# Mutations in a minibinder against ribosomal protein eL14

The target was large ribosomal subunit protein eL14 from Ignicoccus hospitalis.

Target sequence: MPAIEVGRVCVIIAGRRAGKKCVIVDLIDDKFVLVTGPKELNGVKRRRMNIKHLEPLDKKVEIEKGADDAKVLEAIRQAGLEEFMKEEVKPELPVPPSLGAYL

Starting binder sequence: SLPRLAVRTMMQMWKEFDELVPAPGKPSKRQLQRILRLGKIAIRLFERIAKTDKDPDIREGAQEMAMFLRYDYQDAKDEYAEKKAKAAAQ

This is the structural model for those sequences.
Amino acid sequence: MPAIEVGRVCVIIAGRRAGKKCVIVDLIDDKFVLVTGPKELNGVKRRRMNIKHLEPLDKKVEIEKGADDAKVLEAIRQAGLEEFMKEEVKPELPVPPSLGAYL
Amino acid sequence: SLPRLAVRTMMQMWKEFDELVPAPGKPSKRQLQRILRLGKIAIRLFERIAKTDKDPDIREGAQEMAMFLRYDYQDAKDEYAEKKAKAAAQ
Repeated sequence: MPAIEVGRVCVIIAGRRAGKKCVIVDLIDDKFVLVTGPKELNGVKRRRMNIKHLEPLDKKVEIEKGADDAKVLEAIRQAGLEEFMKEEVKPELPVPPSLGAYL
Repeated sequence: SLPRLAVRTMMQMWKEFDELVPAPGKPSKRQLQRILRLGKIAIRLFERIAKTDKDPDIREGAQEMAMFLRYDYQDAKDEYAEKKAKAAAQ
């Protein structure tokens, strides 16, 4: 299982942005991280997200804690992941499983 | 039922985001107003479910959806304010 850490590439698994990818830029507490797509790359704004709504991938980019979106974008490009970050993984259910019956 | 109404309202809100044509990511003021109205309703419904549903899994899922919708709501609110500011500057 890939670690939840600064630079980790994740897939968002719930909400309107389910299927989009992001990079963890800061660890806020045991439940929340700061992520970015960044917005310029794939529409995912810099924001706090609950870790349970993220699926970490085996991919990582090299950034310092709290890196701004420009530095994150540069790191994504240096890792060769620019096109990867734009690709979406469309989920079967855009809601938590307990709510799936109500779709 | 209350969960079905909440999910249906949320899906209507998301549909407004998806109908950003011909310019993806550039919703009109009218679309943003509809998003804000639908979002406010959906958030209230999910928060009520989170307090009152008998099933703890449904309560937790509803709380999570309310949090996601508040992100979408704030995005729409920020974009609406930006459009108003640009229009006033012209």

All structures and binding outcomes described here were computed rather than measured.

## Round 1: p.Met65Phe

Binder Met65, in helix 3, rested against target Val95, Pro96 and Leu99. Compared with the parent sequence, here the starting design, p.Met65Phe was predicted to lose on binding and was discarded. The complex could not be modelled with confidence. A rigid ring may have fitted this hydrophobic patch less well than flexible methionine.

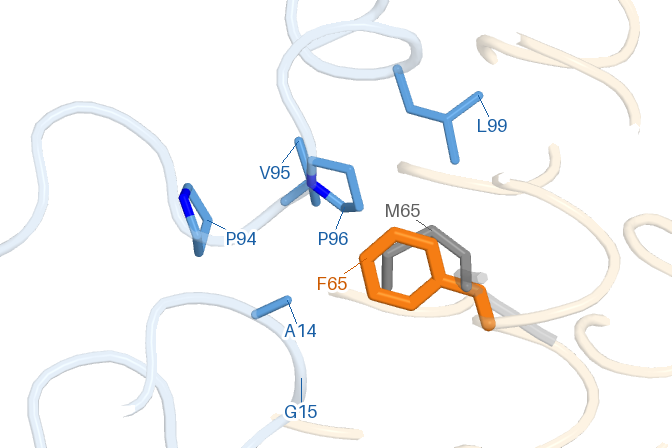
The p.Met65Phe site, with the old side chain gray, the new one orange and target residues, including Val95, Pro96 and Leu99, blue. The close-ups each come from a single predicted structure, whose polar contacts are dashed; a bond that most other predictions lack is treated as absent in the text.

## Round 2: p.Gly61Trp + p.Phe68Leu + p.Asp78Glu

In binder helix 3, Gly61 grazed target Pro96, Ser98 and Leu99, Phe68 lay against target Ala14, Gly15 and His53, and Asp78 formed a salt bridge with target Lys45. The variant's computed binding was judged worse than the parent's, and it was dropped. No reliable binding geometry emerged. Tryptophan may have crowded the space left by glycine, although the mutations were not separated.

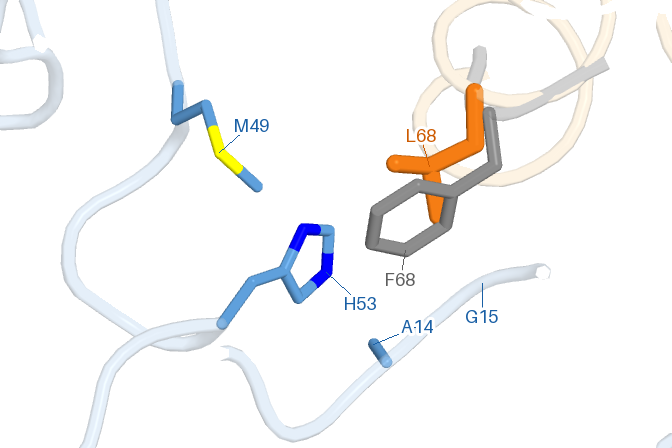
The p.Phe68Leu site with target Ala14, Gly15, Met49 and His53.

## Round 3: p.Met10Leu + p.Trp14Val + p.Phe17Asp

In binder helix 1, Met10 touched target Val95, Trp14 covered target Gly15, Arg16 and Pro94, and Phe17 met target Arg16. The binder bearing these mutations was predicted to hold the target less well than the parent sequence and was set aside. Its placement was uncertain. Removing both aromatic rings plausibly cost packing around target Arg16, but no single mutation could be blamed.

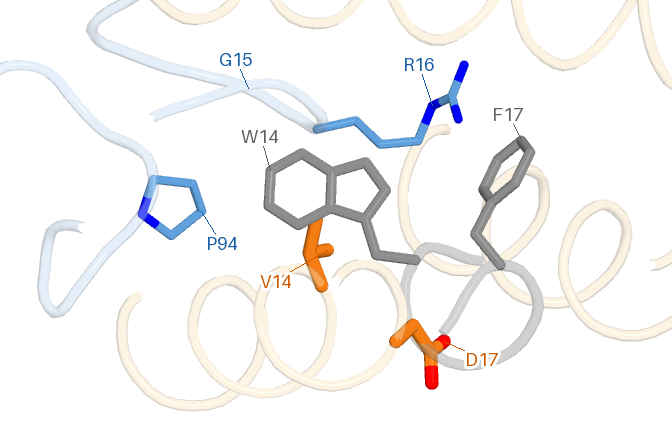
The p.Trp14Val and p.Phe17Asp sites with target Gly15, Arg16 and Pro94.

## Round 4: p.Asp57Tyr + p.Ile58Thr + p.Asp72Glu

In binder helix 3, the Asp57 backbone hydrogen-bonded to target Ser98, Ile58 contacted target Tyr102, and Asp72 formed salt bridges with target Arg16 and Arg17. There was reason to expect weaker binding from this combination, so the parent sequence was kept. Without a dependable model, the cause remained open. Possibilities included poorer hydrophobic contact from threonine and a displaced carboxylate at position 72.

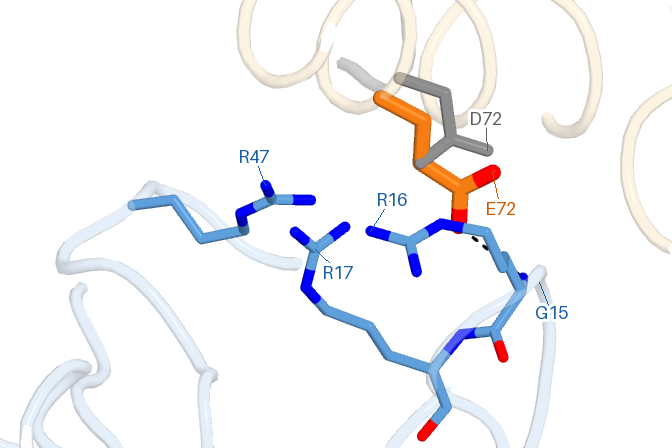
The p.Asp72Glu site with target Gly15, Arg16, Arg17 and Arg47.

## Round 5: p.Met13Phe + p.Phe17Leu + p.Phe68Pro

In binder helix 1, Met13 had no persistent target contact and Phe17 leaned on target Arg16. Binder Phe68, in helix 3, met target Ala14, Gly15 and His53. Introducing these mutations gave tighter predicted binding, and the variant became the parent sequence.

Phe13 made no lasting contact, Leu17 still met target Arg16, and Pro68 touched target Ala14 and His53. Binder Asp18 and Glu82 gained salt bridges to target Arg16 and Lys39, respectively, while binder Met65 lost target Leu99 and binder Asp72 lost its bridge to Arg16. Proline usually strains a helix and might have shifted how this one sat, but its contribution was not isolated.

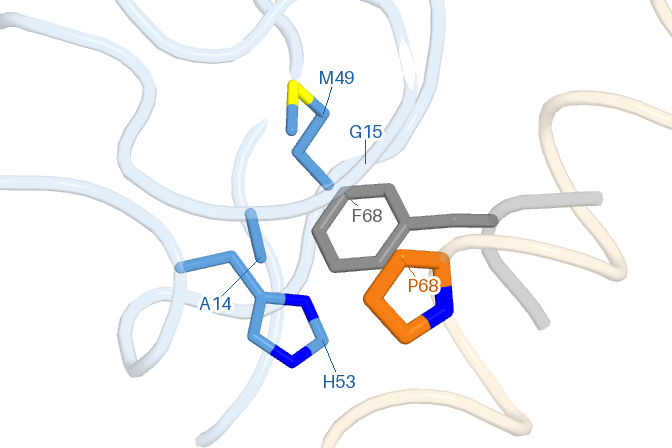
The p.Phe68Pro site with target Ala14, Gly15, Met49 and His53.

## Round 6: p.Glu79Trp

Binder Glu79, in helix 3, formed a salt bridge with target Lys39. Against the parent sequence, p.Glu79Trp roughly tied on predicted binding and was not adopted. Trp79 found no stable partner on the target. Binder Asp75 gained packing against target Lys45, while binder Met10 and Phe46 lost contact with target Val95 and Leu99, respectively. The Glu79 bridge seemed dispensable, as exposed ion pairs often are.

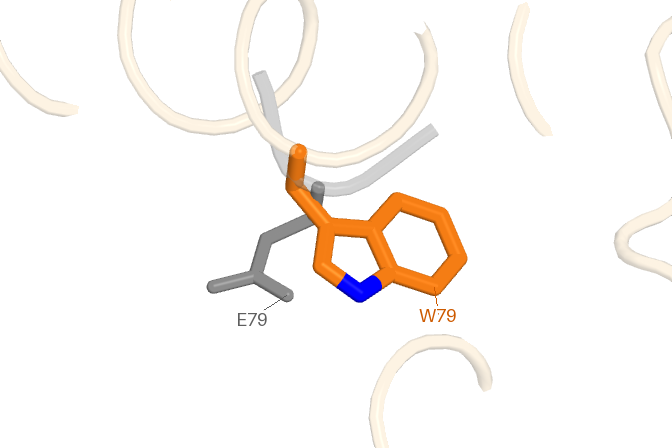
The p.Glu79Trp site, with the old binder superimposed on the new pose and no target residue near enough to draw.

## Round 7: p.Ile58Phe + p.Glu64Tyr + p.Asp75Gln

In binder helix 3, Ile58 touched target Tyr102, Glu64 touched target Pro96, and Asp75 formed salt bridges with target Lys45 and Arg47. The variant's computed binding was judged far worse than the parent's, and it was rejected. It could not be placed reliably on the target. Removing acidic groups opposite a basic surface, adding bulky rings, or both may have been responsible.

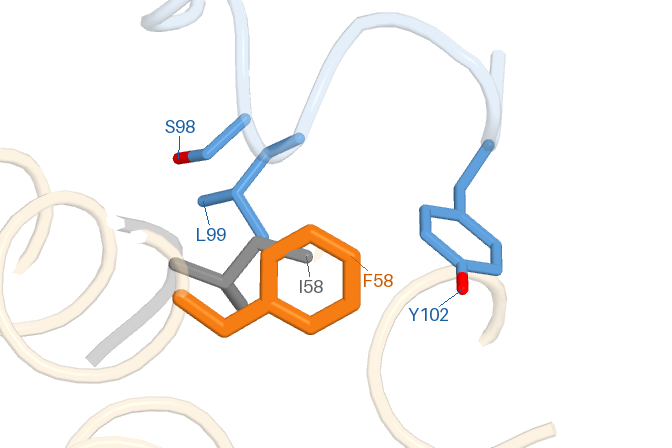
The p.Ile58Phe site with target Ser98, Leu99 and Tyr102, with the old binder superimposed on the new pose.

## Round 8: p.Leu17Phe

Binder Leu17, in helix 1, lay against target Arg16. The binder with phenylalanine restored was predicted to bind better than the parent sequence and replaced it. Phe17 touched the same residue, but its flat ring probably suited the arginine better, perhaps through a cation–π interaction. This suggested that the gain in round 5 had come despite p.Phe17Leu.

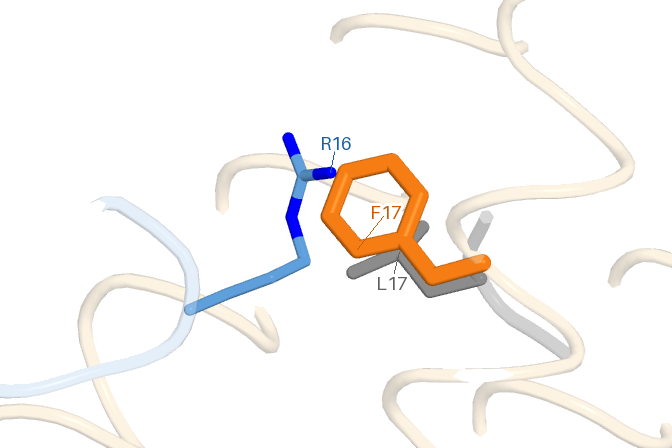
The p.Leu17Phe site with target Arg16.

## Round 9: p.Pro68Glu

Binder Pro68, in helix 3, contacted target Ala14 and His53. There was reason to expect much stronger binding with p.Pro68Glu, which was carried forward.

Glu68 formed a salt bridge with target Arg47 and stayed against His53. Binder Glu60 and Glu64 gained bridges to target Lys52, and Glu64 also hydrogen-bonded to target His53. Binder Arg4 and Val7 lost contact with target Tyr102, and Arg4 lost its hydrogen bond to the target Ala101 backbone. Glutamate probably both complemented the local positive charge and allowed a more regular helix.

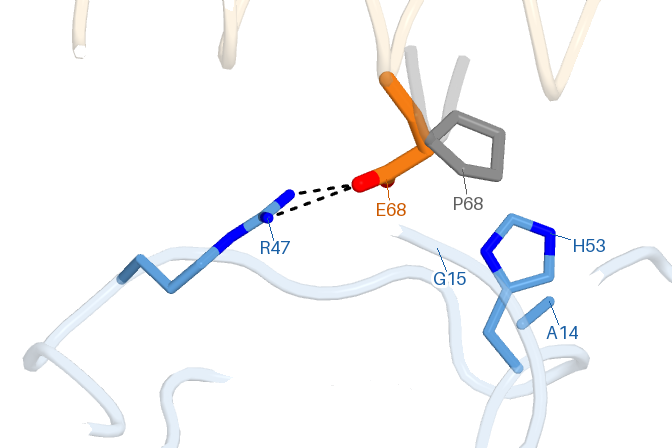
The p.Pro68Glu site with target Ala14, Gly15, Arg47 and His53.

## Round 10: p.Leu5Arg + p.Val21Glu + p.Leu32Tyr

Binder Leu5 and Val21, in helix 1, and Leu32, in helix 2, made no consistent target contact. Introducing these mutations gave slightly tighter predicted binding, and all entered the parent sequence.

Only Glu21 engaged the target, pairing with its Arg16 and Arg17. Binder Arg4 and Val7 recovered the contacts lost in round 9, whereas binder Asp75 and Glu79 lost bridges to target Arg16 and Lys45, respectively. This round alone could not assign the small gain to any mutation.

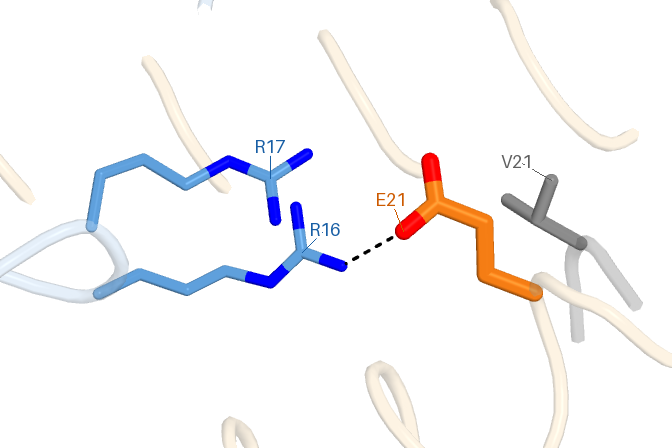
The p.Val21Glu site with target Arg16 and Arg17.

## Round 11: p.Ala76Val

Binder Ala76, in helix 3, had no sustained contact with the target. Against the parent sequence, p.Ala76Val lost slightly on predicted binding and was discarded. Val76 did not engage the target either, so contacts did not explain the result. Valine's lower helix propensity may have contributed.

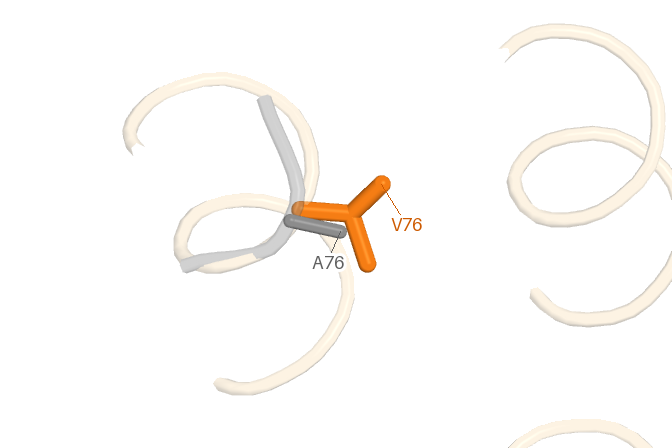
The p.Ala76Val site, with no target residue near enough to draw.

## Round 12: p.Glu68Asp

Binder Glu68, in helix 3, bridged to target Arg47 and both touched and hydrogen-bonded to target His53. Computed binding of the p.Glu68Asp variant was judged worse than the parent's, so glutamate stayed.

Asp68 kept the salt bridge but lost target His53. Binder Glu64 shifted its packing from target Pro96 to Lys52, and binder Tyr71 gained contact with target Arg48. Charge alone appeared insufficient, with glutamate's extra methylene probably needed to reach both partners.

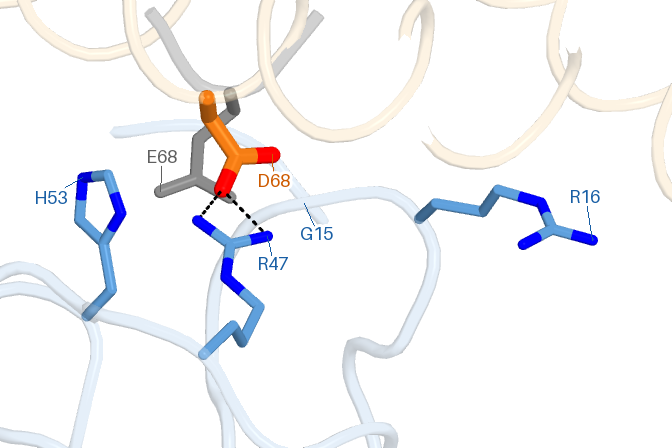
The p.Glu68Asp site with target Gly15, Arg16, Arg47 and His53.

## Round 13: p.Phe17Asp

Binder Phe17, in helix 1, rested on target Arg16. The binder bearing p.Phe17Asp was predicted to bind less well than the parent sequence and was not kept.

Asp17 still touched Arg16 and formed a salt bridge with it, but binder Glu21 lost its bridges to target Arg16 and Arg17, and binder Glu64 lost target Pro96. Binder Arg4 gained hydrogen bonds to the target backbone at Tyr102 and Leu103, and binder Ile58 met target Ser98. Aspartate may have competed with Glu21 while sacrificing the aromatic surface.

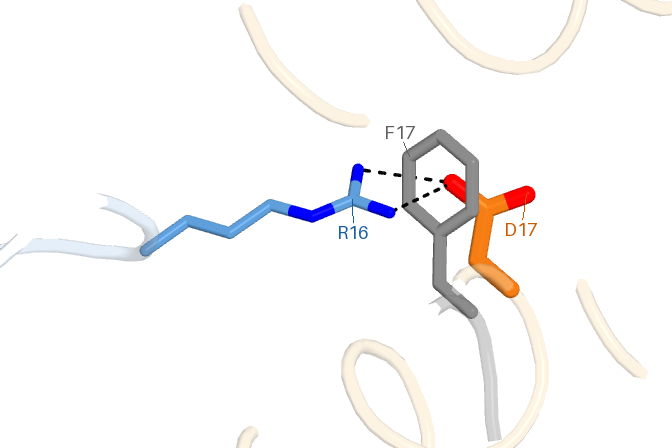
The p.Phe17Asp site with target Arg16.

## Round 14: p.Glu21Val

Binder Glu21, in helix 1, formed salt bridges with target Arg16 and Arg17. The p.Glu21Val reversion was expected to leave binding about the same, and the parent sequence was retained.

Val21 only brushed target Arg16. Binder Asp75 gained packing against target Lys45, and binder Arg4 lost its hydrogen bond to target Ala101. The Glu21 bridges apparently added little, so the slight gain in round 10 may have involved Arg5 or Tyr32.

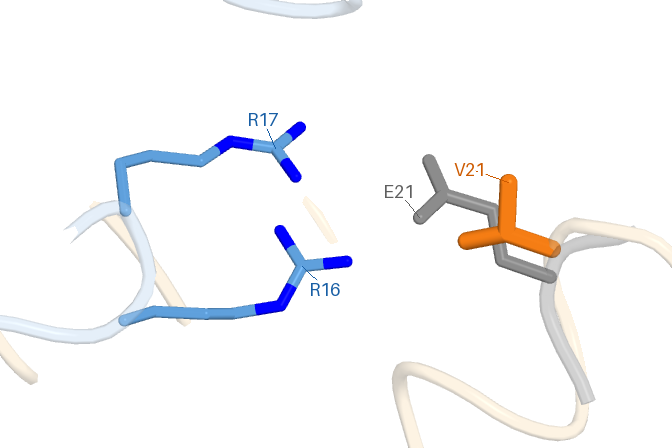
The p.Glu21Val site with target Arg16 and Arg17.

## Final design and target preferences

The best design arose in round 10, and its predicted binding was far better than that of the starting design. It carried p.Leu5Arg + p.Met13Phe + p.Val21Glu + p.Leu32Tyr + p.Phe68Glu, and its interface was modelled with confidence.

Final binder sequence: SLPRRAVRTMMQFWKEFDELEPAPGKPSKRQYQRILRLGKIAIRLFERIAKTDKDPDIREGAQEMAMELRYDYQDAKDEYAEKKAKAAAQ

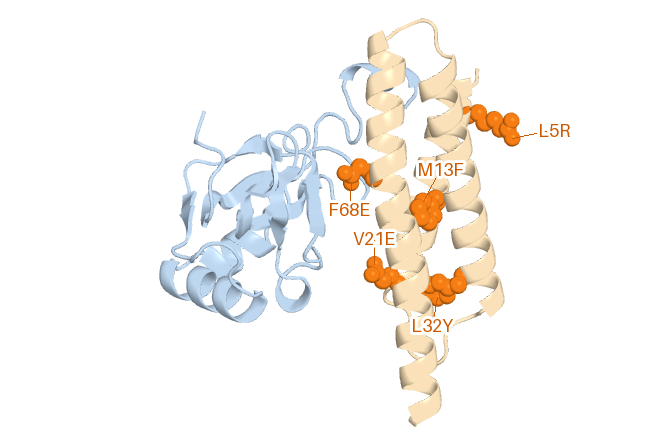
The final complex, with the target pale blue, the binder pale orange and side chains that differ from the start as orange spheres.

The predictions favored acidic side chains along binder helix 3, facing the target's basic residues. The clearest case was position 68, where glutamate reached target Arg47 and His53 and outperformed proline and aspartate. Binder Glu60 and Glu64 paired with target Lys52, and binder Asp75 with target Lys45, although none was tested alone.

They also favored aromatic phenylalanine over leucine or aspartate at binder position 17, against target Arg16, and flexible methionine over phenylalanine at position 65, against target Val95 and Pro96. Further packing came from binder Trp14 on target Gly15 and Arg16, binder Met67 on target Phe32, binder Tyr71 on target Arg47, and binder Pro3, Arg4 and Val7 around target Tyr102.

The predictions argued against shortening binder Glu68, removing the Phe17 ring and, mildly, placing valine at position 76. Variants adding rings at binder positions 58, 61 or 64 also fared worse, though always alongside other mutations. Salt bridges from binder positions 21 and 79 appeared optional, so an extra ion pair did not by itself mean stronger predicted binding.